Biochemist: The target is a type II toxin-antitoxin RelE/ParE family toxin from Capnocytophaga: MWDVRWSFEAESQYIDILSFWIEHNFSNTYSQKIMKAVEEAEETLSQNPYIAEEKEDCKNGIYFKYRKIVILRNFSLIYIVREAVEIVAFWDNRQDPQKLEI

The starting binder is a nanobody, numbered sequentially rather than by an antibody scheme: QVQLVESGGGLVQAGGSLRLSCAASGSISGIVFVGWYRQAPGKQRELVAAIVPRGGAIYADSVKGRFTISRDNAKNTVYLQMNSLKPGDTAVYYCNLLARDNNRLQFYWGQGTQVTVSS

A model of the two together, with the target as the first chain:
């Protein structure tokens, strides 16, 4: 069993997305659906974090490796595997990708 | 375990005021979101007021200017001040929290408190 941890940035992004949909819909129903899907993803990663292929990208001359799971077709959960599974971003795929910070 | 207890409901005449309280107990490391919902007989539960993490308080159009949400972080308590009450405000009112419990974010609901506004 792997420990699954959220960076401060990733957790902040997650909370912002949950809050946005509550405000937008005046209902917590969709945010609860997002939370359930994230919980299922966390459980899956705790059992096998290698289910997603490792990817490499370069930003500002710095190379980094990451893995990605898509949540409800619209959100990306970005993580890396070290001594624990570290979730480093949670992103709405409809946002400008240039705003994603890892 | 986190438990929410609403209080302050009751019977009030139209034009009157009530203040609802929602006290959170248990091992809460932080409250991220707070909201008040209501459900009238035969209707769907609706969000009435919320405090969002970055934007302050938001209100449904039907209560804007009459209701005020607030929180006391020291007491882990959320309030809903309801002024100029109308018969249409009659409902069971529920508090709702998004909070960290044992390093996990979860939504919590109270059992509800009845508010009845007579004409």
């Amino acid at each position: 069993m792997w420990d699954v941890r959220w960076s401060f940035e990733a957790e902040s992004q997650y909370i912002d997305i949950l809050s946005f949909w509550i405000e937008h819909n005046f209902s917590n129903t969709y945010s609860q659906k997002i939370m359930k899907a994230v919980e299922e993803a966390e459980e899956t990663l705790s059992q096998n974090p290698y289910i997603a292929e490792e990817k490499e990208d370069c930003k500002n001359g710095i190379y980094f490796k990451y893995r990605k799971i898509v949540i409800l077709r619209n959100f990306s959960l970005i993580y890396i595997v070290r001594e624990a599974v570290e979730i480093v971003a949670f992103w709405d795929n409809r946002q400008d990708p240039q705003k994603l910070e890892i | 375990q986190v438990q929410l207890v609403e209080s302050g409901g009751g019977l009030v005449q139209a034009g009157g005021s009530l203040r609802l309280s929602c006290a959170a107990s248990g091992s809460i490391s932080g409250i991220v979101f707070v909201g008040w919902y209501r459900q009238a007989p035969g209707k769907q539960r609706e969000l009435v007021a919320a405090i969002v993490p970055r934007g302050g308080a938001i209100y449904a159009d039907s209560v804007k200017g009459r209701f005020t949400i607030s929180r006391d972080n020291a007491k882990n308590t959320v309030y809903l001040q309801m002024n100029s009450l109308k018969p249409g405000d009659t409902a069971v009112y529920y508090c709702n929290l998004l909070a960290r419990d044992n390093n996990r974010l979860q939504f919590y609901w109270g059992q509800g408190t009845q508010v009845t506004v007579s004409s």

Where does it sit?

Structural biologist: On a mostly helical face of the toxin, where hydrophobic Ile15, Ile22 and Met35 lie among acidic residues, beside a loop carrying Phe26. Nothing here is measured; both structures and outcomes are computed predictions.

Biochemist: Is the interaction likely to be reinforced by changing nanobody tyrosine 59 to serine, arginine 100 to leucine and arginine 104 to lysine?

Structural biologist: No, likely undermined, with no reliable pose. Originally, Arg100 and Arg104 in CDR3 form salt bridges with toxin Glu11 and Glu39, while Tyr59 grazes Phe26. Leucine cannot keep a bridge, which may matter, but the mutations aren't separated.

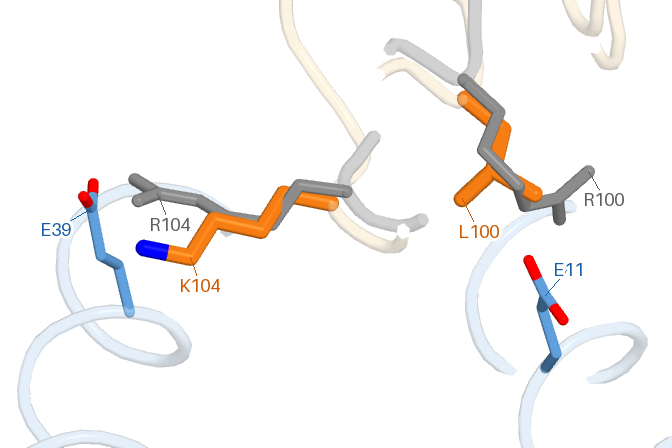
Arginine 104 to lysine and arginine 100 to leucine are overlaid on the earlier pose, old side chains gray, new ones orange, and toxin Glu11 and Glu39 blue. Throughout, dashed lines are the polar contacts of just the one model drawn; some don't hold up in repeat predictions, and the text doesn't count them.

Biochemist: Are arginine 54 to tyrosine, asparagine 96 to serine and phenylalanine 107 to leucine favourable together?

Structural biologist: No, they are predicted to be unfavourable, and the mutant can't be placed confidently. Arg54 pairs with toxin Asp16, Asn96 hydrogen-bonds to Asn28, and Phe107 nestles among Ile22, Asn28, Ser31, Gln32 and Met35. Smaller residues at 96 and 107 may fall short of those partners.

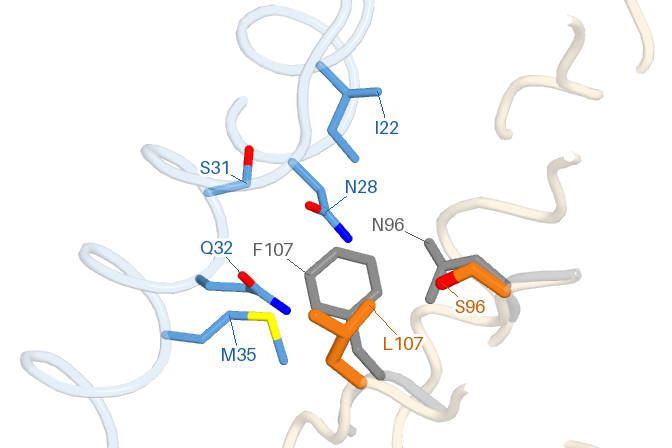
Phenylalanine 107 to leucine and asparagine 96 to serine are overlaid on the earlier pose near toxin Asn28 and Met35.

Biochemist: Do leucine 98 to methionine and leucine 105 to phenylalanine tighten or loosen the modelled complex?

Structural biologist: Neither, appreciably. Met98 keeps toxin Met35 and adds Leu18; Phe105 keeps Tyr14 and Ile15 and adds Glu11. The extra contact brings no evident benefit.

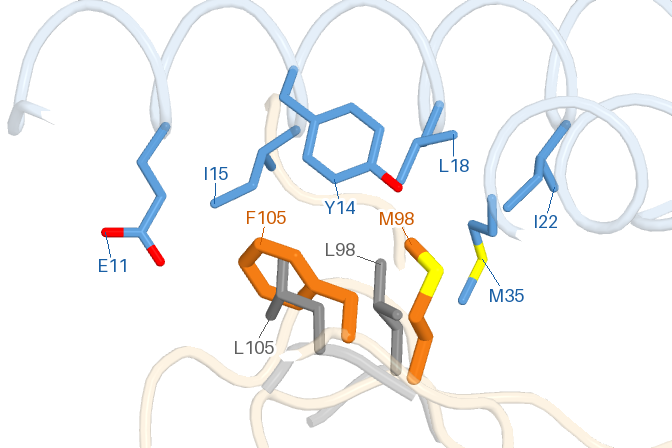
Leucine 105 to phenylalanine and leucine 98 to methionine appear with toxin Tyr14, Ile15, Leu18 and Met35.

Biochemist: Is arginine 100 to lysine likely to reinforce the interaction?

Structural biologist: No, it likely leaves it as is. Lysine, also long and positive, preserves the salt bridge to toxin Glu11.

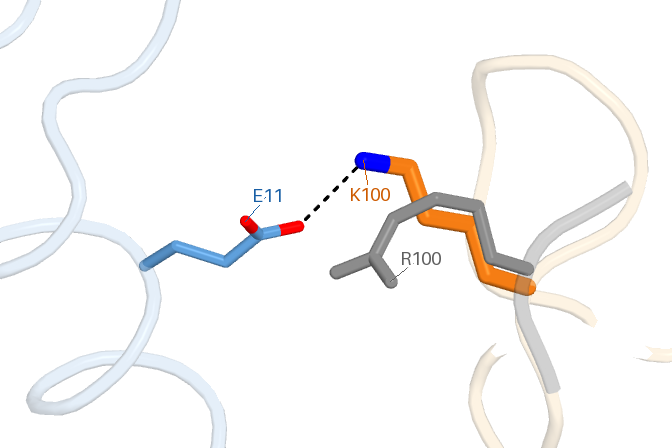
Arginine 100 to lysine appears with toxin Glu11.

Biochemist: Is valine 32 to isoleucine a favourable change?

Structural biologist: It is predicted to be neutral. Either branched side chain at this CDR1 position rests against toxin Ile15, and the added carbon finds no new partner.

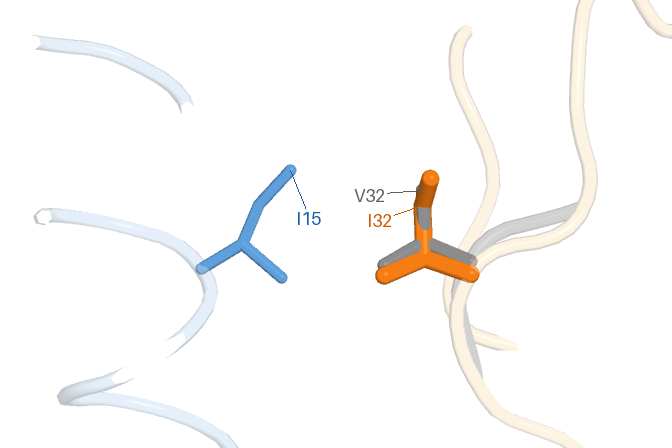
Valine 32 to isoleucine appears with toxin Ile15.

Biochemist: Does combining valine 32 to isoleucine, leucine 98 to methionine and arginine 100 to isoleucine tighten or loosen the complex?

Structural biologist: It loosens the modelled complex, leaving no dependable pose. The first two mutations, beside toxin Ile15 and Met35, are tolerated in earlier mutants, so I suspect the loss of Arg100's bridge to Glu11.

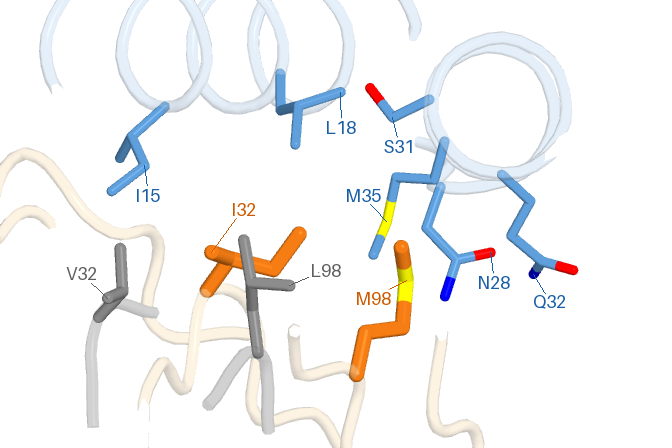
Leucine 98 to methionine and valine 32 to isoleucine appear with toxin Ile15, Leu18 and Met35.

Biochemist: Would isoleucine 58 to tyrosine, arginine 100 to histidine and leucine 105 to methionine reinforce binding?

Structural biologist: No, they are expected to undermine it, and the pose becomes uncertain. In the current lead, Ile58 lies against toxin Glu23 and Phe26, and Leu105 against Tyr14 and Ile15. Histidine, shorter than arginine and mostly uncharged, probably serves Glu11 poorly, though any of the three could contribute.

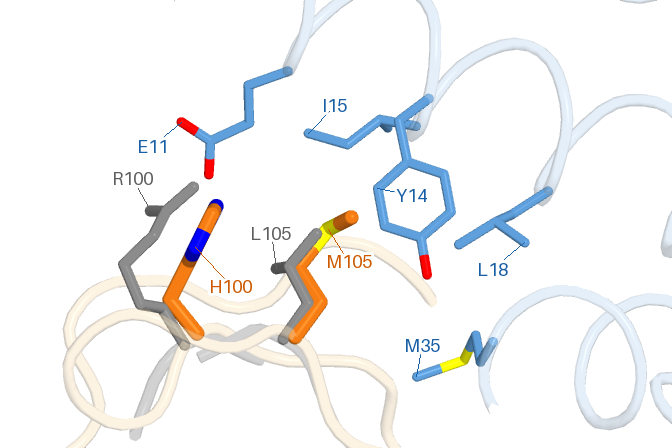
Leucine 105 to methionine and arginine 100 to histidine appear with toxin Glu11, Tyr14 and Ile15.

Biochemist: Are arginine 54 to asparagine, leucine 98 to phenylalanine and leucine 105 to phenylalanine favourable?

Structural biologist: No, the prediction is unfavourable, without a trustworthy pose. Asparagine gives up the charge facing toxin Asp16, and a rigid ring at 98 may crowd Met35. Phe105 is tolerated alongside Met98, but perhaps not beside another ring.

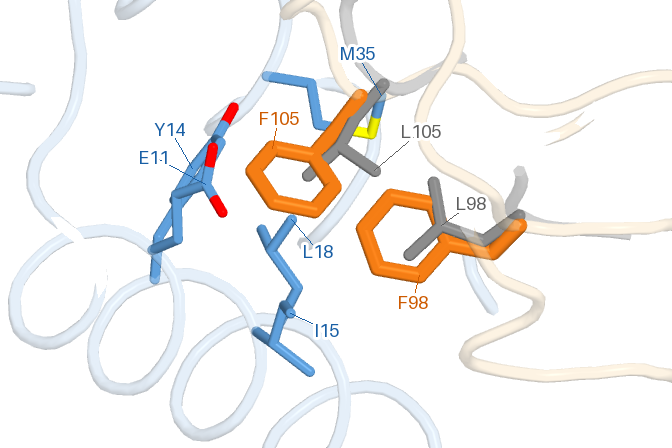
Leucines 98 and 105, each changed to phenylalanine, appear with toxin Tyr14, Ile15 and Met35.

Biochemist: Do arginine 104 to tyrosine and leucine 105 to threonine tighten or loosen the complex?

Structural biologist: They loosen it in the model, and no convincing arrangement emerges. Tyrosine cannot replace the salt bridge to toxin Glu39, and small, polar threonine offers Tyr14 and Ile15 less hydrophobic surface. Either loss might be responsible.

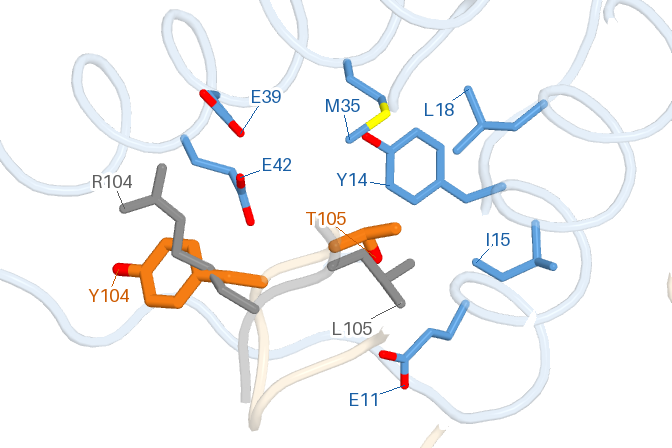
Leucine 105 to threonine and arginine 104 to tyrosine appear with toxin Tyr14, Ile15 and Glu39.

Biochemist: Are arginine 100 to glutamate and leucine 105 to alanine likely to reinforce the interaction?

Structural biologist: No, they likely undermine it, leaving the placement unresolved. Glutamate would presumably repel toxin Glu11, which arginine attracts, while alanine removes most of the side chain covering Tyr14 and Ile15.

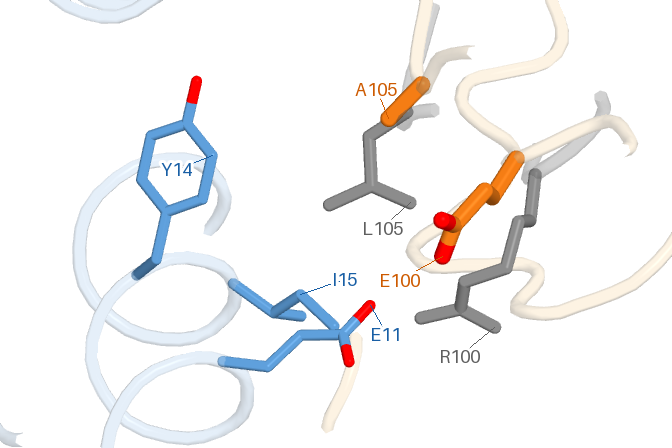
Leucine 105 to alanine and arginine 100 to glutamate are overlaid on the earlier pose near toxin Glu11, Tyr14 and Ile15.

Biochemist: Is arginine 54 to leucine favourable?

Structural biologist: Neither favourable nor harmful, by prediction. The salt bridge to toxin Asp16 becomes simple packing, so that charge seems dispensable, and its loss alone probably doesn't explain the earlier mutants at 54. The starting design remains the current lead.

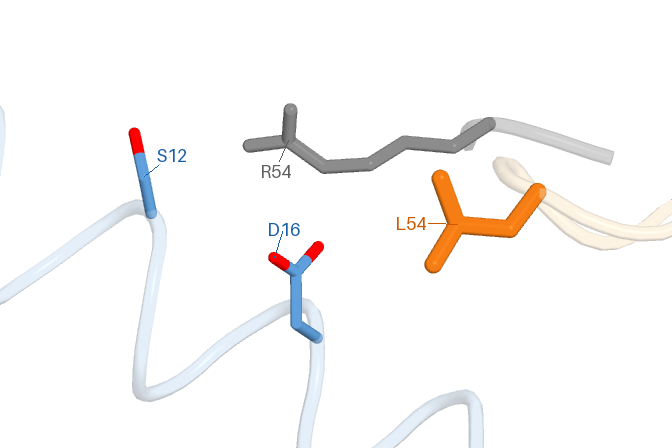
Arginine 54 to leucine appears with toxin Ser12 and Asp16.

Biochemist: Does phenylalanine 33 to leucine tighten or loosen the complex?

Structural biologist: It tightens the modelled complex, and this mutant becomes the current lead. Phe33 in CDR1 touches toxin Ile22; leucine touches both Ile22 and Ser19. A smaller aliphatic side chain may fit this helix better than a flat ring.

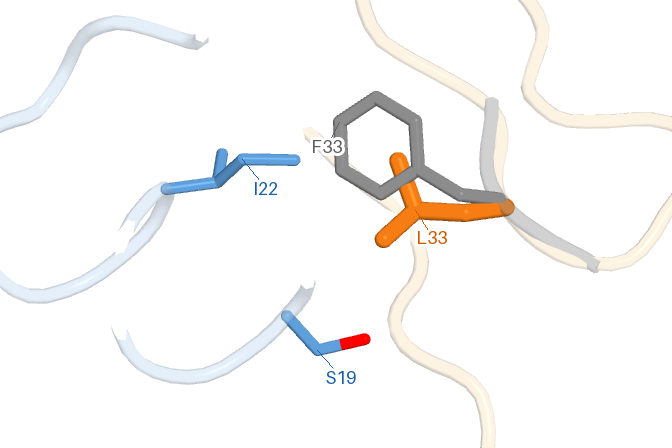
Phenylalanine 33 to leucine appears with toxin Ser19 and Ile22.

Biochemist: Would glycine 30 to arginine, proline 53 to serine and asparagine 103 to glycine reinforce the interaction?

Structural biologist: Yes, they are expected to, and all three carry forward. Where Pro53 in CDR2 leans on toxin Ile15 and Ser19, serine hydrogen-bonds to Asp16 and Ser19, and its backbone also bonds to Ser19. Proline has no hydrogen-bond donor, so this plausibly explains the gain, though it isn't isolated. Positions 30 and 103 make no lasting toxin contact before or after. Meanwhile, Leu33 trades toxin Ile22 for Leu18, and Arg54 loses its packing against Asp16.

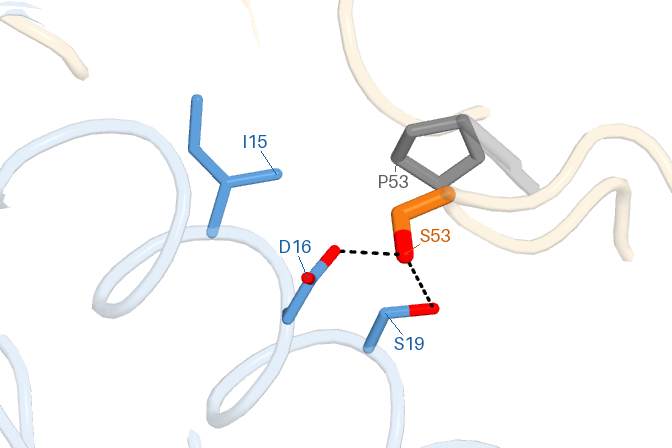
Proline 53 to serine appears with toxin Ile15, Asp16 and Ser19.

Biochemist: Are isoleucine 58 to tryptophan and arginine 100 to lysine favourable?

Structural biologist: They are computed to be neutral, so neither is kept. Lysine again pairs with toxin Glu11, and tryptophan retains Phe26 but loses Glu23. Other contacts shift, perhaps cancelling out: nanobody Val52 picks up Glu23, for example, while Ala60 leaves Phe26.

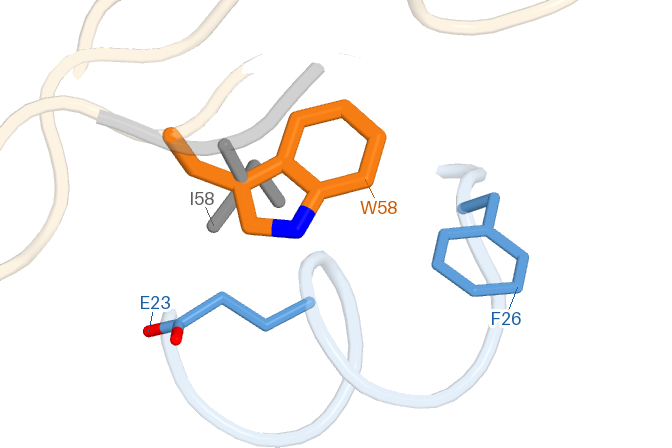
Isoleucine 58 to tryptophan appears with toxin Glu23 and Phe26.

Biochemist: Do valine 52 to leucine and glycine 56 to arginine tighten or loosen the complex?

Structural biologist: They tighten it in the model, and both join the current lead. Val52 only brushes toxin Ser19 and Glu23, and Gly56 has no consistent partner. The longer leucine now presses against Glu23 while Arg56 forms a salt bridge with it. Reach, charge or both may help.

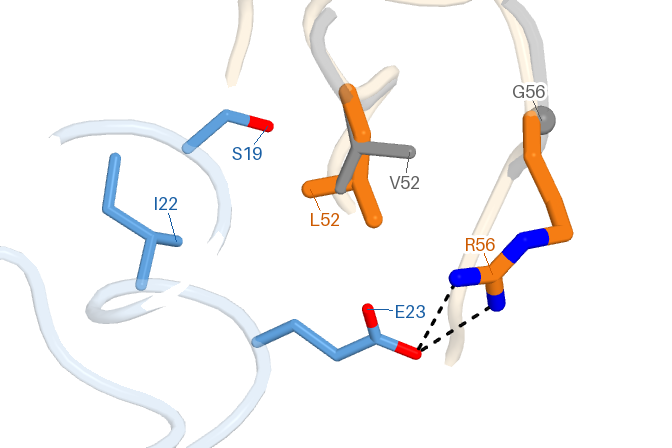
Valine 52 to leucine and glycine 56 to arginine appear with toxin Ser19, Ile22 and Glu23.

Biochemist: Is the interaction likely to be reinforced by leucine 33 to isoleucine and leucine 98 to proline?

Structural biologist: Yes, likely reinforced, and both are kept. Leu33 rests mainly on toxin Ser19, whereas isoleucine spans Ile15, Leu18 and Ser19. Pro98 largely withdraws from toxin Met35, which nanobody Leu105 now contacts. Ser53 takes up Ile15 as Val32 leaves it, and Tyr37 loses its hydrogen bond to the backbone of toxin Asn28. Isoleucine's branching may suit the helix, or proline may stiffen CDR3; their effects aren't separated.

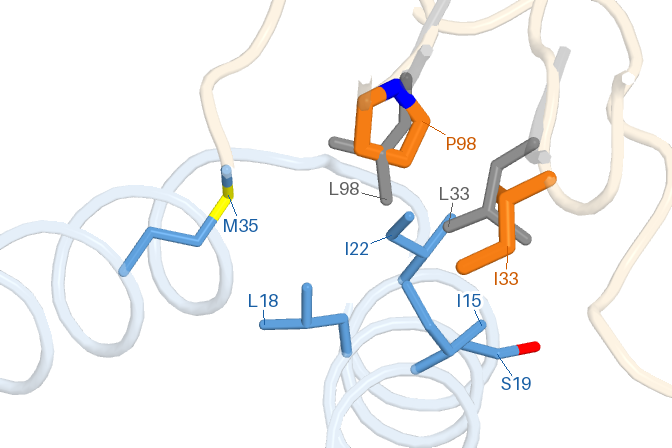
Leucine 33 to isoleucine and leucine 98 to proline appear with toxin Ile15, Leu18, Ser19 and Met35.

Biochemist: Which design is best overall?

Structural biologist: That last mutant, predicted to be far better than the start, with a confidently modelled interface. It carries Arg30, Ile33, Leu52, Ser53, Arg56, Pro98 and Gly103: QVQLVESGGGLVQAGGSLRLSCAASGSISRIVIVGWYRQAPGKQRELVAAILSRGRAIYADSVKGRFTISRDNAKNTVYLQMNSLKPGDTAVYYCNLPARDNGRLQFYWGQGTQVTVSS

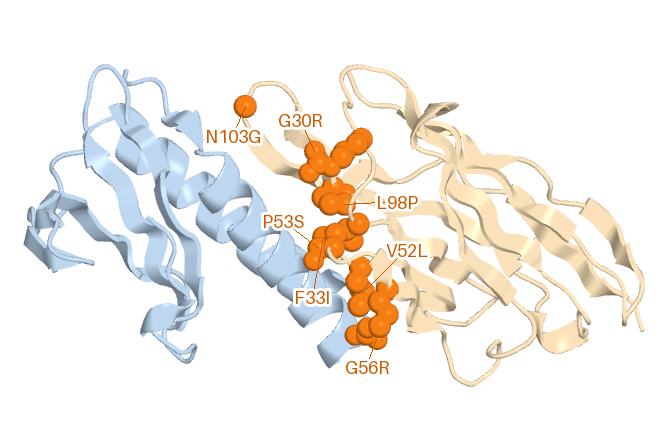
The final complex shows the toxin in pale blue and the nanobody in pale orange, with side chains that differ from the start as orange spheres.

Biochemist: What does this target want from a binder?

Structural biologist: The predictions favour a fitted hydrophobic centre: Ile33 against toxin Ile15, Leu18 and Ser19, Leu105 against Tyr14, Ile15 and Met35, and Phe107 along the helix from Asn28 to Met35. Nanobody Leu47, Ile58 and Ala60 cover toxin Phe26, while Tyr37 and Asn96 meet Asn28.

Around that centre, they favour a small hydrogen-bond donor at 53 for toxin Asp16 and Ser19, and leucine at 52 with arginine at 56 for Glu23. Positive charge in CDR3 also suits this acidic face: in the final model, Arg100 bridges to toxin Glu11 and Glu42, and Arg104 to Glu43.

They argue against removing the positive charge at 100 or 104, shrinking 105 or 107, or putting an aromatic ring at 98, although each warning comes from combined mutations. Extra bulk at 32 or 58 shows no predicted advantage.